The target was a DUF5615 domain-containing protein from Candidatus Curtissbacteria.

Target sequence: MKKIKTYYLDANCSYLSSYLRKQGSRVIETSRSRKFWHRDEREYLSDINKENAIFITQDTEFIQDLVTDRTAHSGVIYVDNKMDLQKRIDYVANAVVLVQAFTENAESNIKNKIIFSDENGIYITDGYTNYIFVSWSKLEE

Starting nanobody, numbered sequentially along the chain: QVQLQESGGGLVQPGGSLRLSCAASGSTESIHKMGWYRQPPGKQREWVATIFGNFLPLYADSVKGRFAISRDNAKNTVYLQMNDLKPEDTAVYYCNAAGTDSESWGQGTQVTVSS

A model of the two together, with the target as the first chain:
């Protein structure tokens, strides 16, 4: 049975919305929902976790706080805002493909994992000593 | 097959700064993260900072806001800028690099923060 993940976009990530929806993802833009207006992403993360959804953000300090405080979450995709726009879109779209594959594999778990990419591939880490790297060439298999 | 060489340690007064460097050689194309650990006198080695790829730094709480990790891929070198140093930062600092199937450690560099 196919499981569909919802992706919540941090306010500065709304540019991803149309591209992700075209790939079949369920996407919620926090900037366009009154539920999240005037709230820090730390405040609404519990709402996202109840839905077992993925949060997409460009906020490095938020990522650091998750690691430092050991805050439980159902998965976060980090996007480096220093990349050019098209690379950011491509990398996140590919990360979503990987997340969907993990979701369909009952033995895979992205709970409390931070997911990000560079020109070599996708990294999945707990923000500590553990990480997984998947090259772009491996994903095309 | 990755060799790591630390440098930049030394003696510094509280409030001072040091910049550690760690140069990687050998099969460096397989390195996906680099980082720093430290071992204070009489204590276990503890994590300090990691940089994933070229751009995602993460820090232990005790050094957040004071230390900055960065990586220069052209030189295969990771740096640890240590500011506002405290006596508690006294330790041997070890560079670490990891890839898919391997992990390498440097030999360590001593940092001493004392009046």
């Amino acid at each position: 049975m196919k499981k569909i993940k919802t992706y919540y976009l941090d306010a500065n990530c709304s540019y991803l919305s149309s591209y992700l929806r075209k790939q079949g993802s369920r996407v919620i833009e926090t900037s366009r929902s009154r539920k999240f207006w005037h709230r820090d992403e730390r405040e609404y993360l519990s709402d996202i976790n109840k839905e077992n959804a993925i949060f997409i953000t460009q906020d490095t300090e938020f990522i650091q706080d998750l690691v430092t405080d050991r805050t439980a979450h159902s998965g976060v995709i980090y996007v480096d805002n220093k990349m050019d726009l098209q690379k950011r879109i491509d990398y996140v779209a590919n990360a979503v493909v990987l997340v969907q594959a993990f979701t369909e594999n009952a033995e895979s778990n992205i709970k409390n994992k931070i997911i990000f990419s560079d020109e070599n591939g996708i990294y999945i880490t707990d923000g500590y000593t553990n990480y997984i790297f998947v090259s772009w060439s491996k994903l095309e298999e | 097959q990755v060799q790591l060489q630390e440098s930049g340690g030394g003696l510094v007064q509280p409030g001072g700064s040091l910049r550690l460097s760690c140069a990687a050689s050998g099969s460096t194309e397989s390195i996906h993260k680099m980082g720093w650990y430290r071992q204070p006198p009489g204590k276990q080695r503890e994590w300090v900072a990691t940089i994933f790829g070229n751009f995602l730094p993460l820090y232990a709480d005790s050094v957040k806001g004071r230390f900055a990790i960065s990586r220069d891929n052209a030189k295969n070198t990771v740096y640890l800028q240590m500011n506002d140093l405290k006596p508690e930062d006294t330790a041997v600092y070890y560079c670490n690099a990891a890839g898919t199937d391997s992990e390498s450690w440097g030999q360590g560099t001593q940092v001493t923060v004392s009046s």

All structures and effects described here are unverified predictions from a structural model, not measurements.

## Mutant 1: position 55

With F to I at position 55 in CDR2, the binder was predicted to grip the target far better. I55 kept the packing on target Y78, D80 and F116 but left S117 and D118, while binder N54 gained a hydrogen bond to target E119. A smaller side chain may have let the loop settle better. This mutant became the parent.

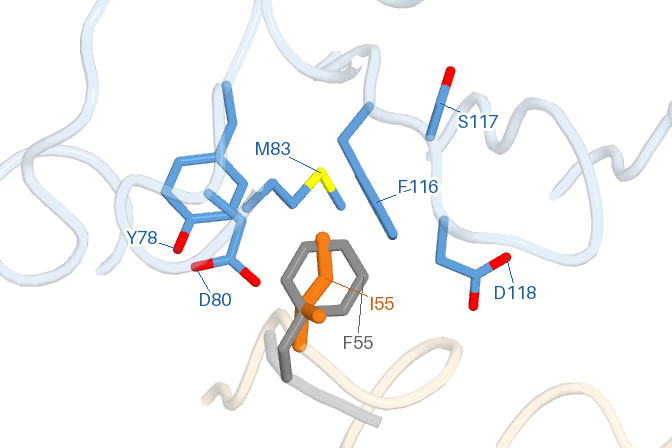
F to I at position 55 near target Y78, D80 and F116, with the old side chain gray, the new one orange and target residues blue. In every panel, a dashed line is a polar contact in that particular model; the text counts only contacts that most of the models share.

## Mutant 2: positions 55 and 56

Swapped into the parent, I to V at position 55 and L to Y at position 56 severely impaired predicted binding. Both original residues had rested on target Y78 and F116, but the mutant could not be placed reliably on the target. This pair alone could not show which mutation was responsible.

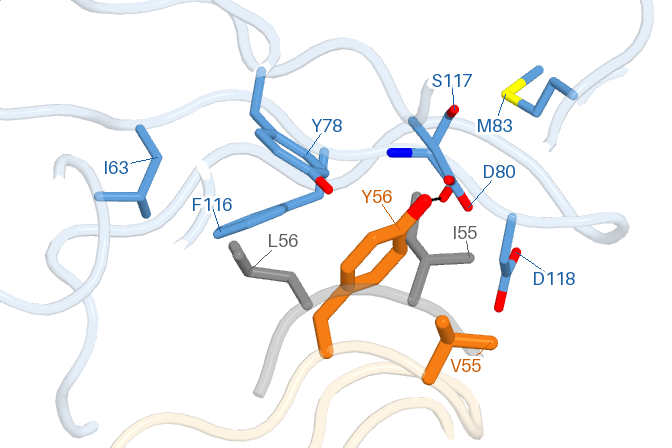
I to V at position 55 and L to Y at position 56, with target Y78, D80 and F116.

## Mutant 3: position 98

A to K at position 98 in CDR3 left the nanobody an about equally good binder in the model. Alanine had only grazed target Y131, whereas the longer lysine lay against it, and binder H32 gained a hydrogen bond to that tyrosine. The added contact brought no clear benefit, and the parent was kept.

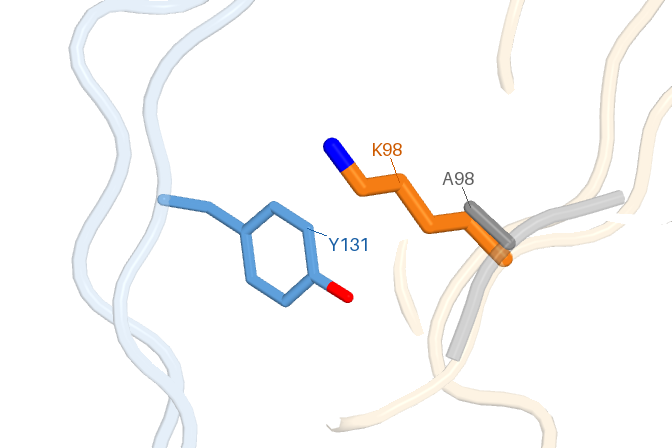
A to K at position 98, beside target Y131.

## Mutant 4: position 99

Engineered into the parent, G to Y at position 99 roughly preserved predicted binding. The glycine backbone had hydrogen-bonded to target Y131, which the new tyrosine merely brushed. Binder H32 also lost its packing on Y131, while binder L56 reached target I63, perhaps compensating. The mutation was not kept.

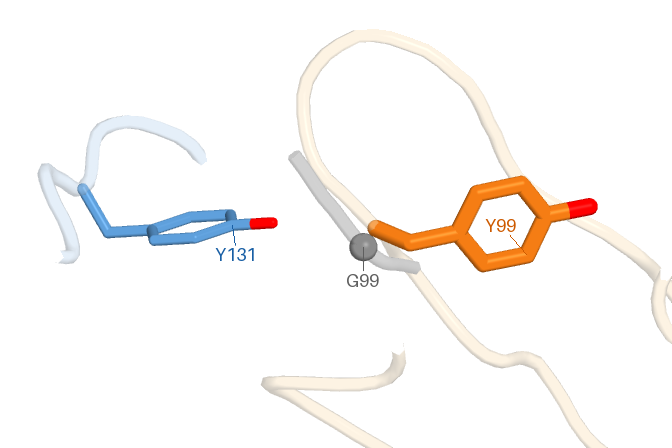
G to Y at position 99, beside target Y131.

## Mutant 5: positions 55 and 56

The mutant with I to H at position 55 and L to F at position 56 was computed to bind less strongly than the parent. H55 left target Y78, D80 and F116 for D118, while F56 added target I63 and I114 to leucine's contacts. Binder Y59 lost its packing on target Q64. The larger F56 may have displaced its neighbor, though the pair did not separate the two effects.

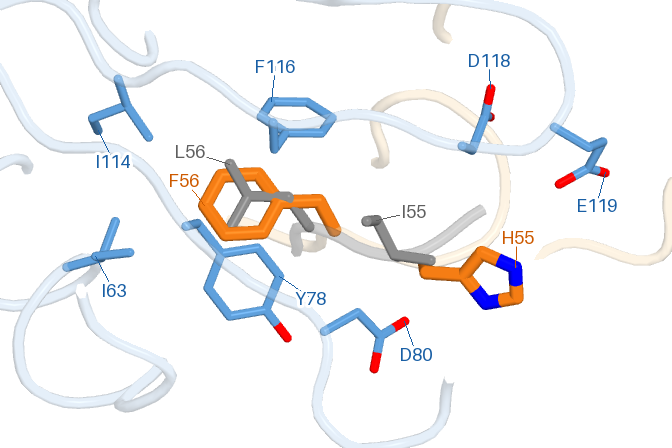
I to H at position 55 and L to F at position 56, with target I63, Y78, I114, F116 and D118.

## Mutant 6: position 33

K to R at position 33 in CDR1 was expected to leave affinity essentially intact. Arginine kept lysine's hydrogen bond to the target T129 backbone and packed on T129 instead of Y131. Binder H32 gained a hydrogen bond to target Y131, and binder I55 lost target Y78. The two long, positive side chains seemed interchangeable, and lysine stayed.

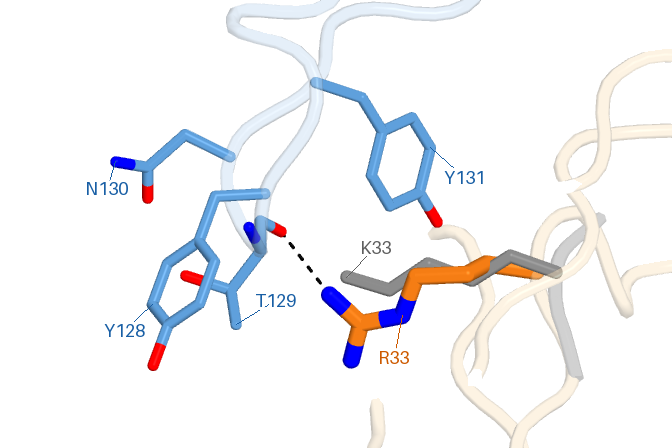
K to R at position 33, near target T129 and Y131.

## Mutant 7: position 32

With H to L at position 32 in CDR1, the modelled grip on the target was worse. Leucine touched the same target aromatics, Y123, Y131 and F133, and contacts appeared elsewhere, including binder P57 on target T60. The contacts did not explain the loss, although a flat, polar ring may suit these aromatics better than leucine does.

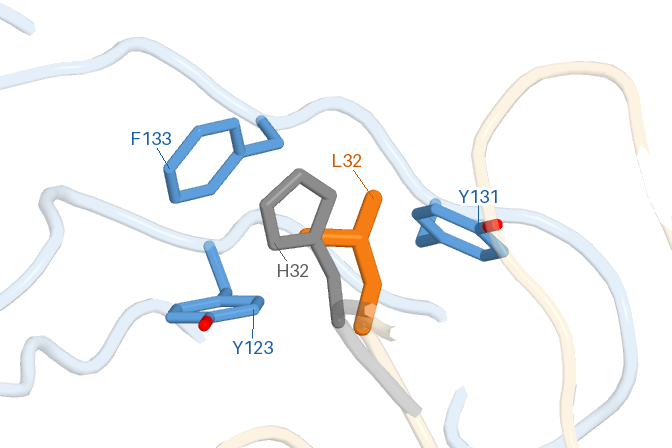
H to L at position 32, among target Y123, Y131 and F133.

## Mutant 8: position 56

Introduced into the parent, L to W at position 56 sharply impaired predicted binding. Leucine had sat against target Y78 and F116, but with tryptophan no dependable bound arrangement emerged. The indole was probably too large for that space.

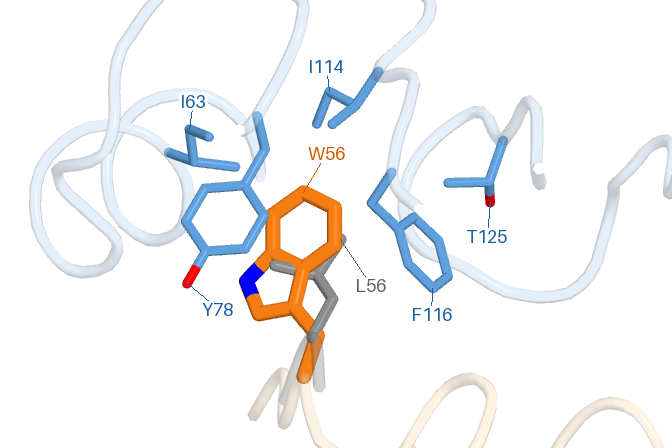
L to W at position 56, with target I63, Y78, I114 and F116.

## Mutant 9: positions 55 and 59

I to P at position 55 and Y to R at position 59 left predicted binding about equal to the parent's. P55 kept target D80 and traded packing on Y78 and F116 for a backbone hydrogen bond to Y78. R59 retained tyrosine's contacts with target Q64 and added a salt bridge to target E61. Other contacts shifted both ways, with binder L58 losing target V67, so gains and losses may have cancelled. Neither mutation was kept.

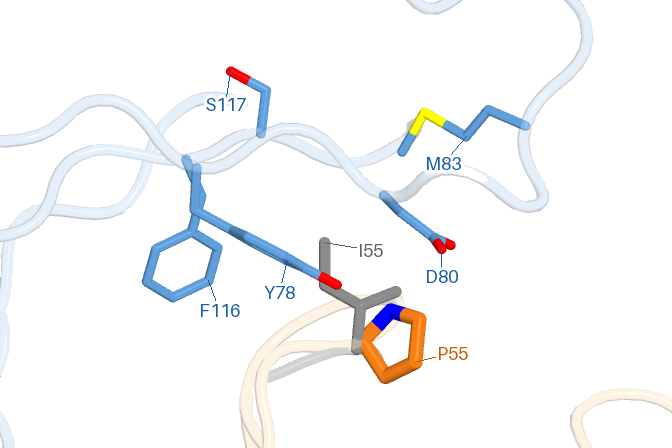
I to P at position 55, near target Y78, D80 and F116.

## Mutant 10: positions 53 and 99

Built into the parent, G to P at position 53 and G to A at position 99 loosened predicted binding. G53 had skimmed target D118 and Y123, and proline packed on Y123. A99 lost the backbone hydrogen bond to target Y131. Since mutant 4 had tolerated that loss, suspicion fell on proline constraining CDR2, but neither mutation was tested alone.

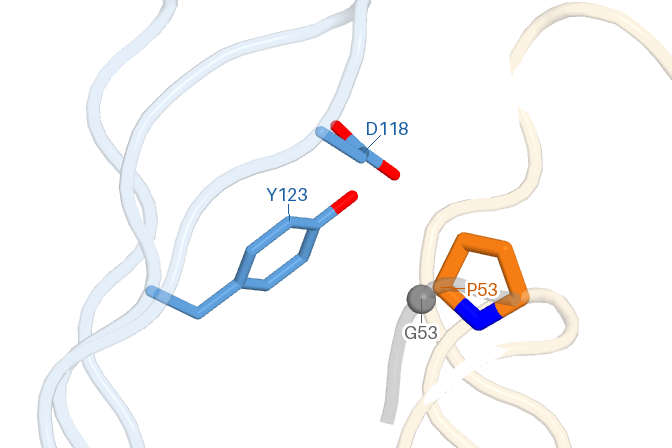
G to P at position 53, beside target D118 and Y123.

## Mutant 11: position 55

The mutant with only I to V at position 55 was modelled to bind about as strongly as the parent. Valine kept target Y78, D80 and F116 and added D118, so the shorter branched side chain seemed sufficient. This pointed to Y56 as the likely problem in mutant 2. The parent was unchanged.

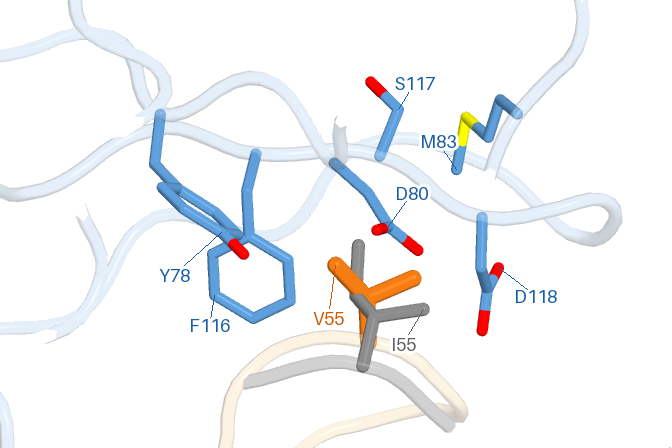
I to V at position 55, with target Y78, D80, F116 and D118.

## Mutant 12: position 59

Y to H at position 59 was expected to leave affinity much the same. Histidine lost the packing on target Q64 but kept the backbone hydrogen bond to it. That bond needs no particular side chain, which may explain the tolerance here. Tyrosine was retained.

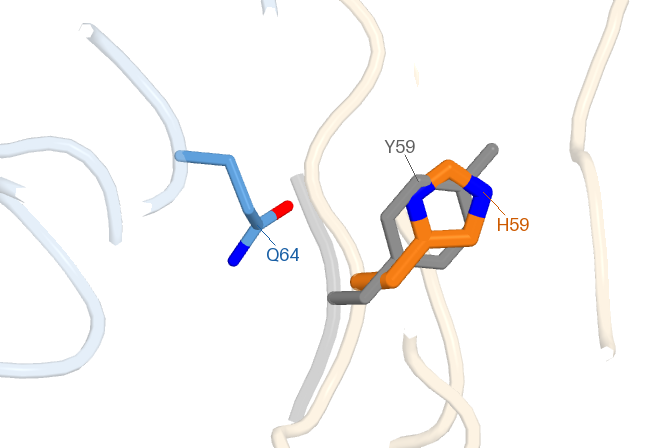
Y to H at position 59, beside target Q64.

## Mutant 13: position 53

With G to F at position 53, the binder was predicted to grip far worse. Glycine had lain just within reach of target D118 and Y123, and with phenylalanine the model found no convincing complex. The position probably lacked room for a ring, or needed glycine's backbone freedom.

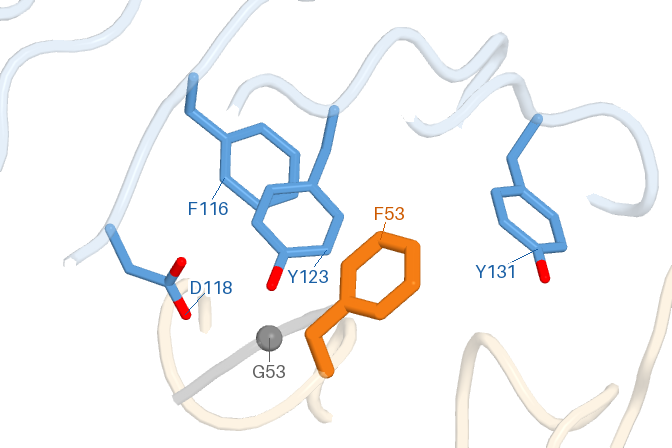
G to F at position 53, with target F116, D118, Y123 and Y131.

## Mutant 14: position 56

Swapped in alone, L to F at position 56 impaired predicted binding. Phenylalanine kept target Y78 and F116 and added I63 and I114, yet the wider contact did not help. Together with the tyrosine and tryptophan mutants, this suggested a hydrophobic site too snug for aromatic rings. F56 could also account for the loss in mutant 5.

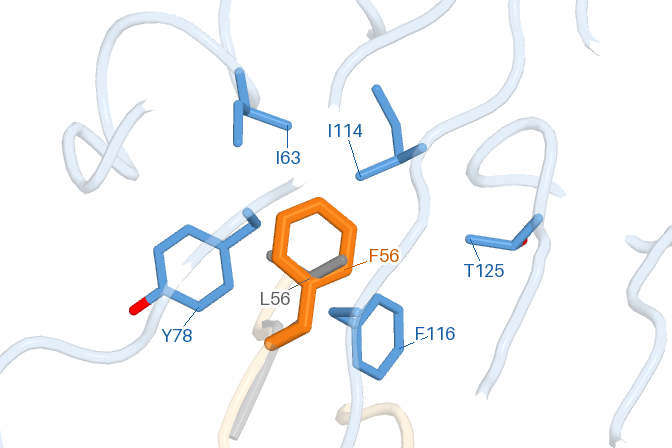
L to F at position 56, with target I63, Y78, I114 and F116.

## Mutant 15: positions 52 and 53

F to N at position 52 and G to T at position 53 left a far weaker binder in the model. F52 had covered target F116, T125 and Y131, and the mutant had no trustworthy placement. Losing that hydrophobic ring, crowding position 53, or both could have been the cause.

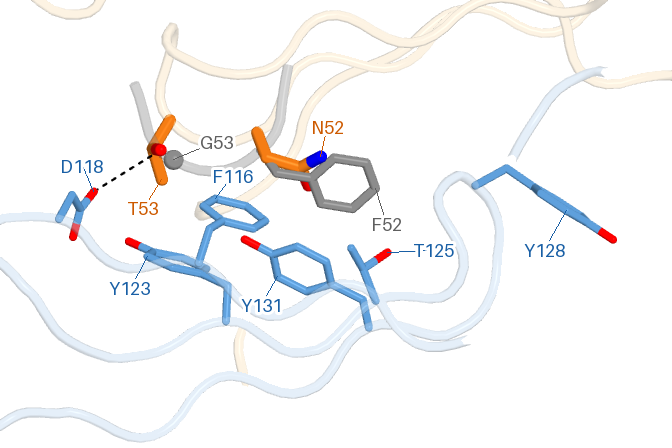
F to N at position 52 and G to T at position 53, with target F116, Y123, T125 and Y131.

## Mutant 16: position 55

Engineered into the parent alone, I to H at position 55 tightened predicted binding. Where isoleucine had only packed, H55 hydrogen-bonded to target D80 and, through its backbone, to target Y78, while resting on D80, M83 and D118. A compact polar ring plausibly suited this acidic patch, outweighing the lost hydrogen bonds from binder N54 to target E119 and binder G99 to target Y131. F56 had apparently masked this benefit in mutant 5. This mutant became the parent.

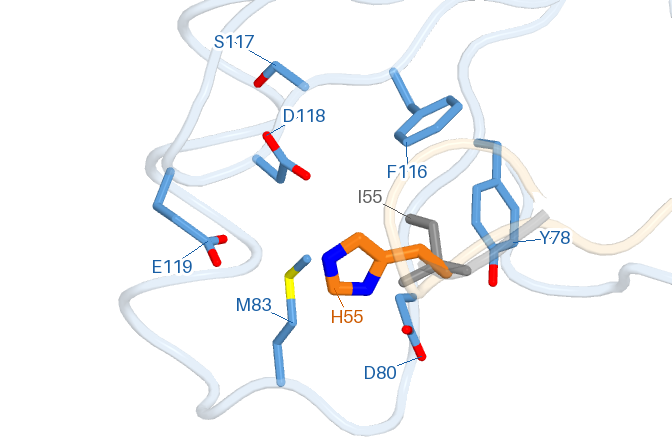
I to H at position 55, with target Y78, D80, M83 and D118.

## Mutant 17: positions 33 and 100

The mutant with K to V at position 33 and T to D at position 100 was computed to bind more strongly than the parent. V33 packed on target Y131 as lysine had, and D100 in CDR3 grazed target F133, where threonine had made no lasting contact. Binder Y37 gained target T129, while binder H32 left Y131. The shorter valine may have let the framework approach, but neither mutation could be credited alone. Both were kept.

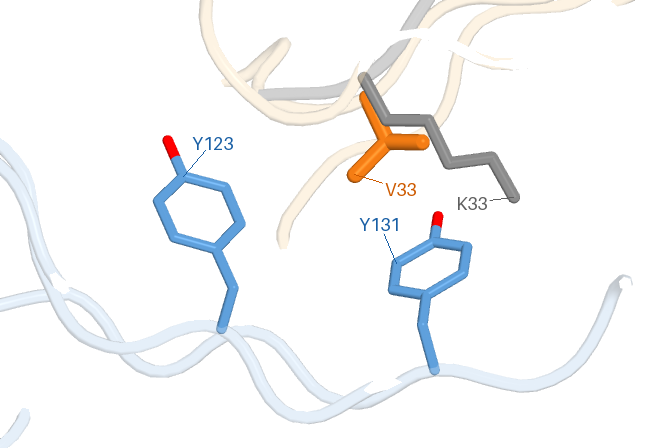
K to V at position 33, near target Y123 and Y131.

## What the predictions favored

Mutant 17 was the best overall, carrying V33, H55 and D100. It was predicted to bind far better than the starting nanobody, with moderate confidence in the interface.

Final sequence: QVQLQESGGGLVQPGGSLRLSCAASGSTESIHVMGWYRQPPGKQREWVATIFGNHLPLYADSVKGRFAISRDNAKNTVYLQMNDLKPEDTAVYYCNAAGDDSESWGQGTQVTVSS

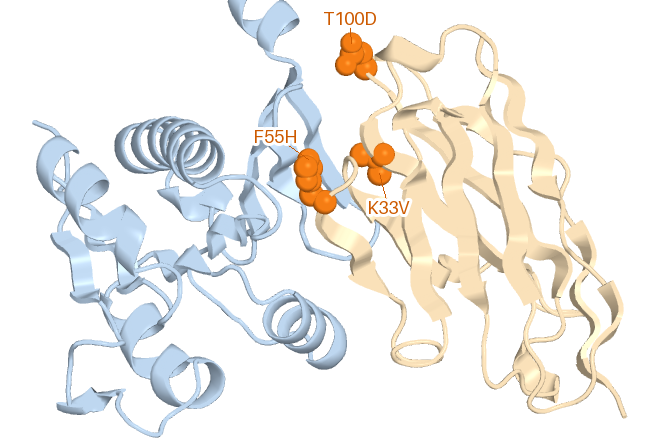
The final complex, with the target pale blue, the binder pale orange and side chains that differ from the start as orange spheres.

Binder CDR2 carried most of the interface. The predictions favored histidine at position 55 to hydrogen-bond with target D80, then a compact hydrophobic residue, with phenylalanine well behind. They favored leucine at 56 against target I63, Y78 and F116, and glycine at 53. F52 covered target F116, Y123, T125 and Y131, though it was never changed alone.

Near target Y131 and F133, the predictions favored histidine over leucine at binder position 32, and V33 paired with D100. Binder positions 59, 98 and 99 tolerated the single mutations tried. Binder L58 on target V67, W47 on target Y128 and the salt bridge from binder K64 to target D65 were present but untested. The main things to avoid were aromatic rings at position 56 and, probably, anything larger than glycine at 53, even where the substitution added contacts.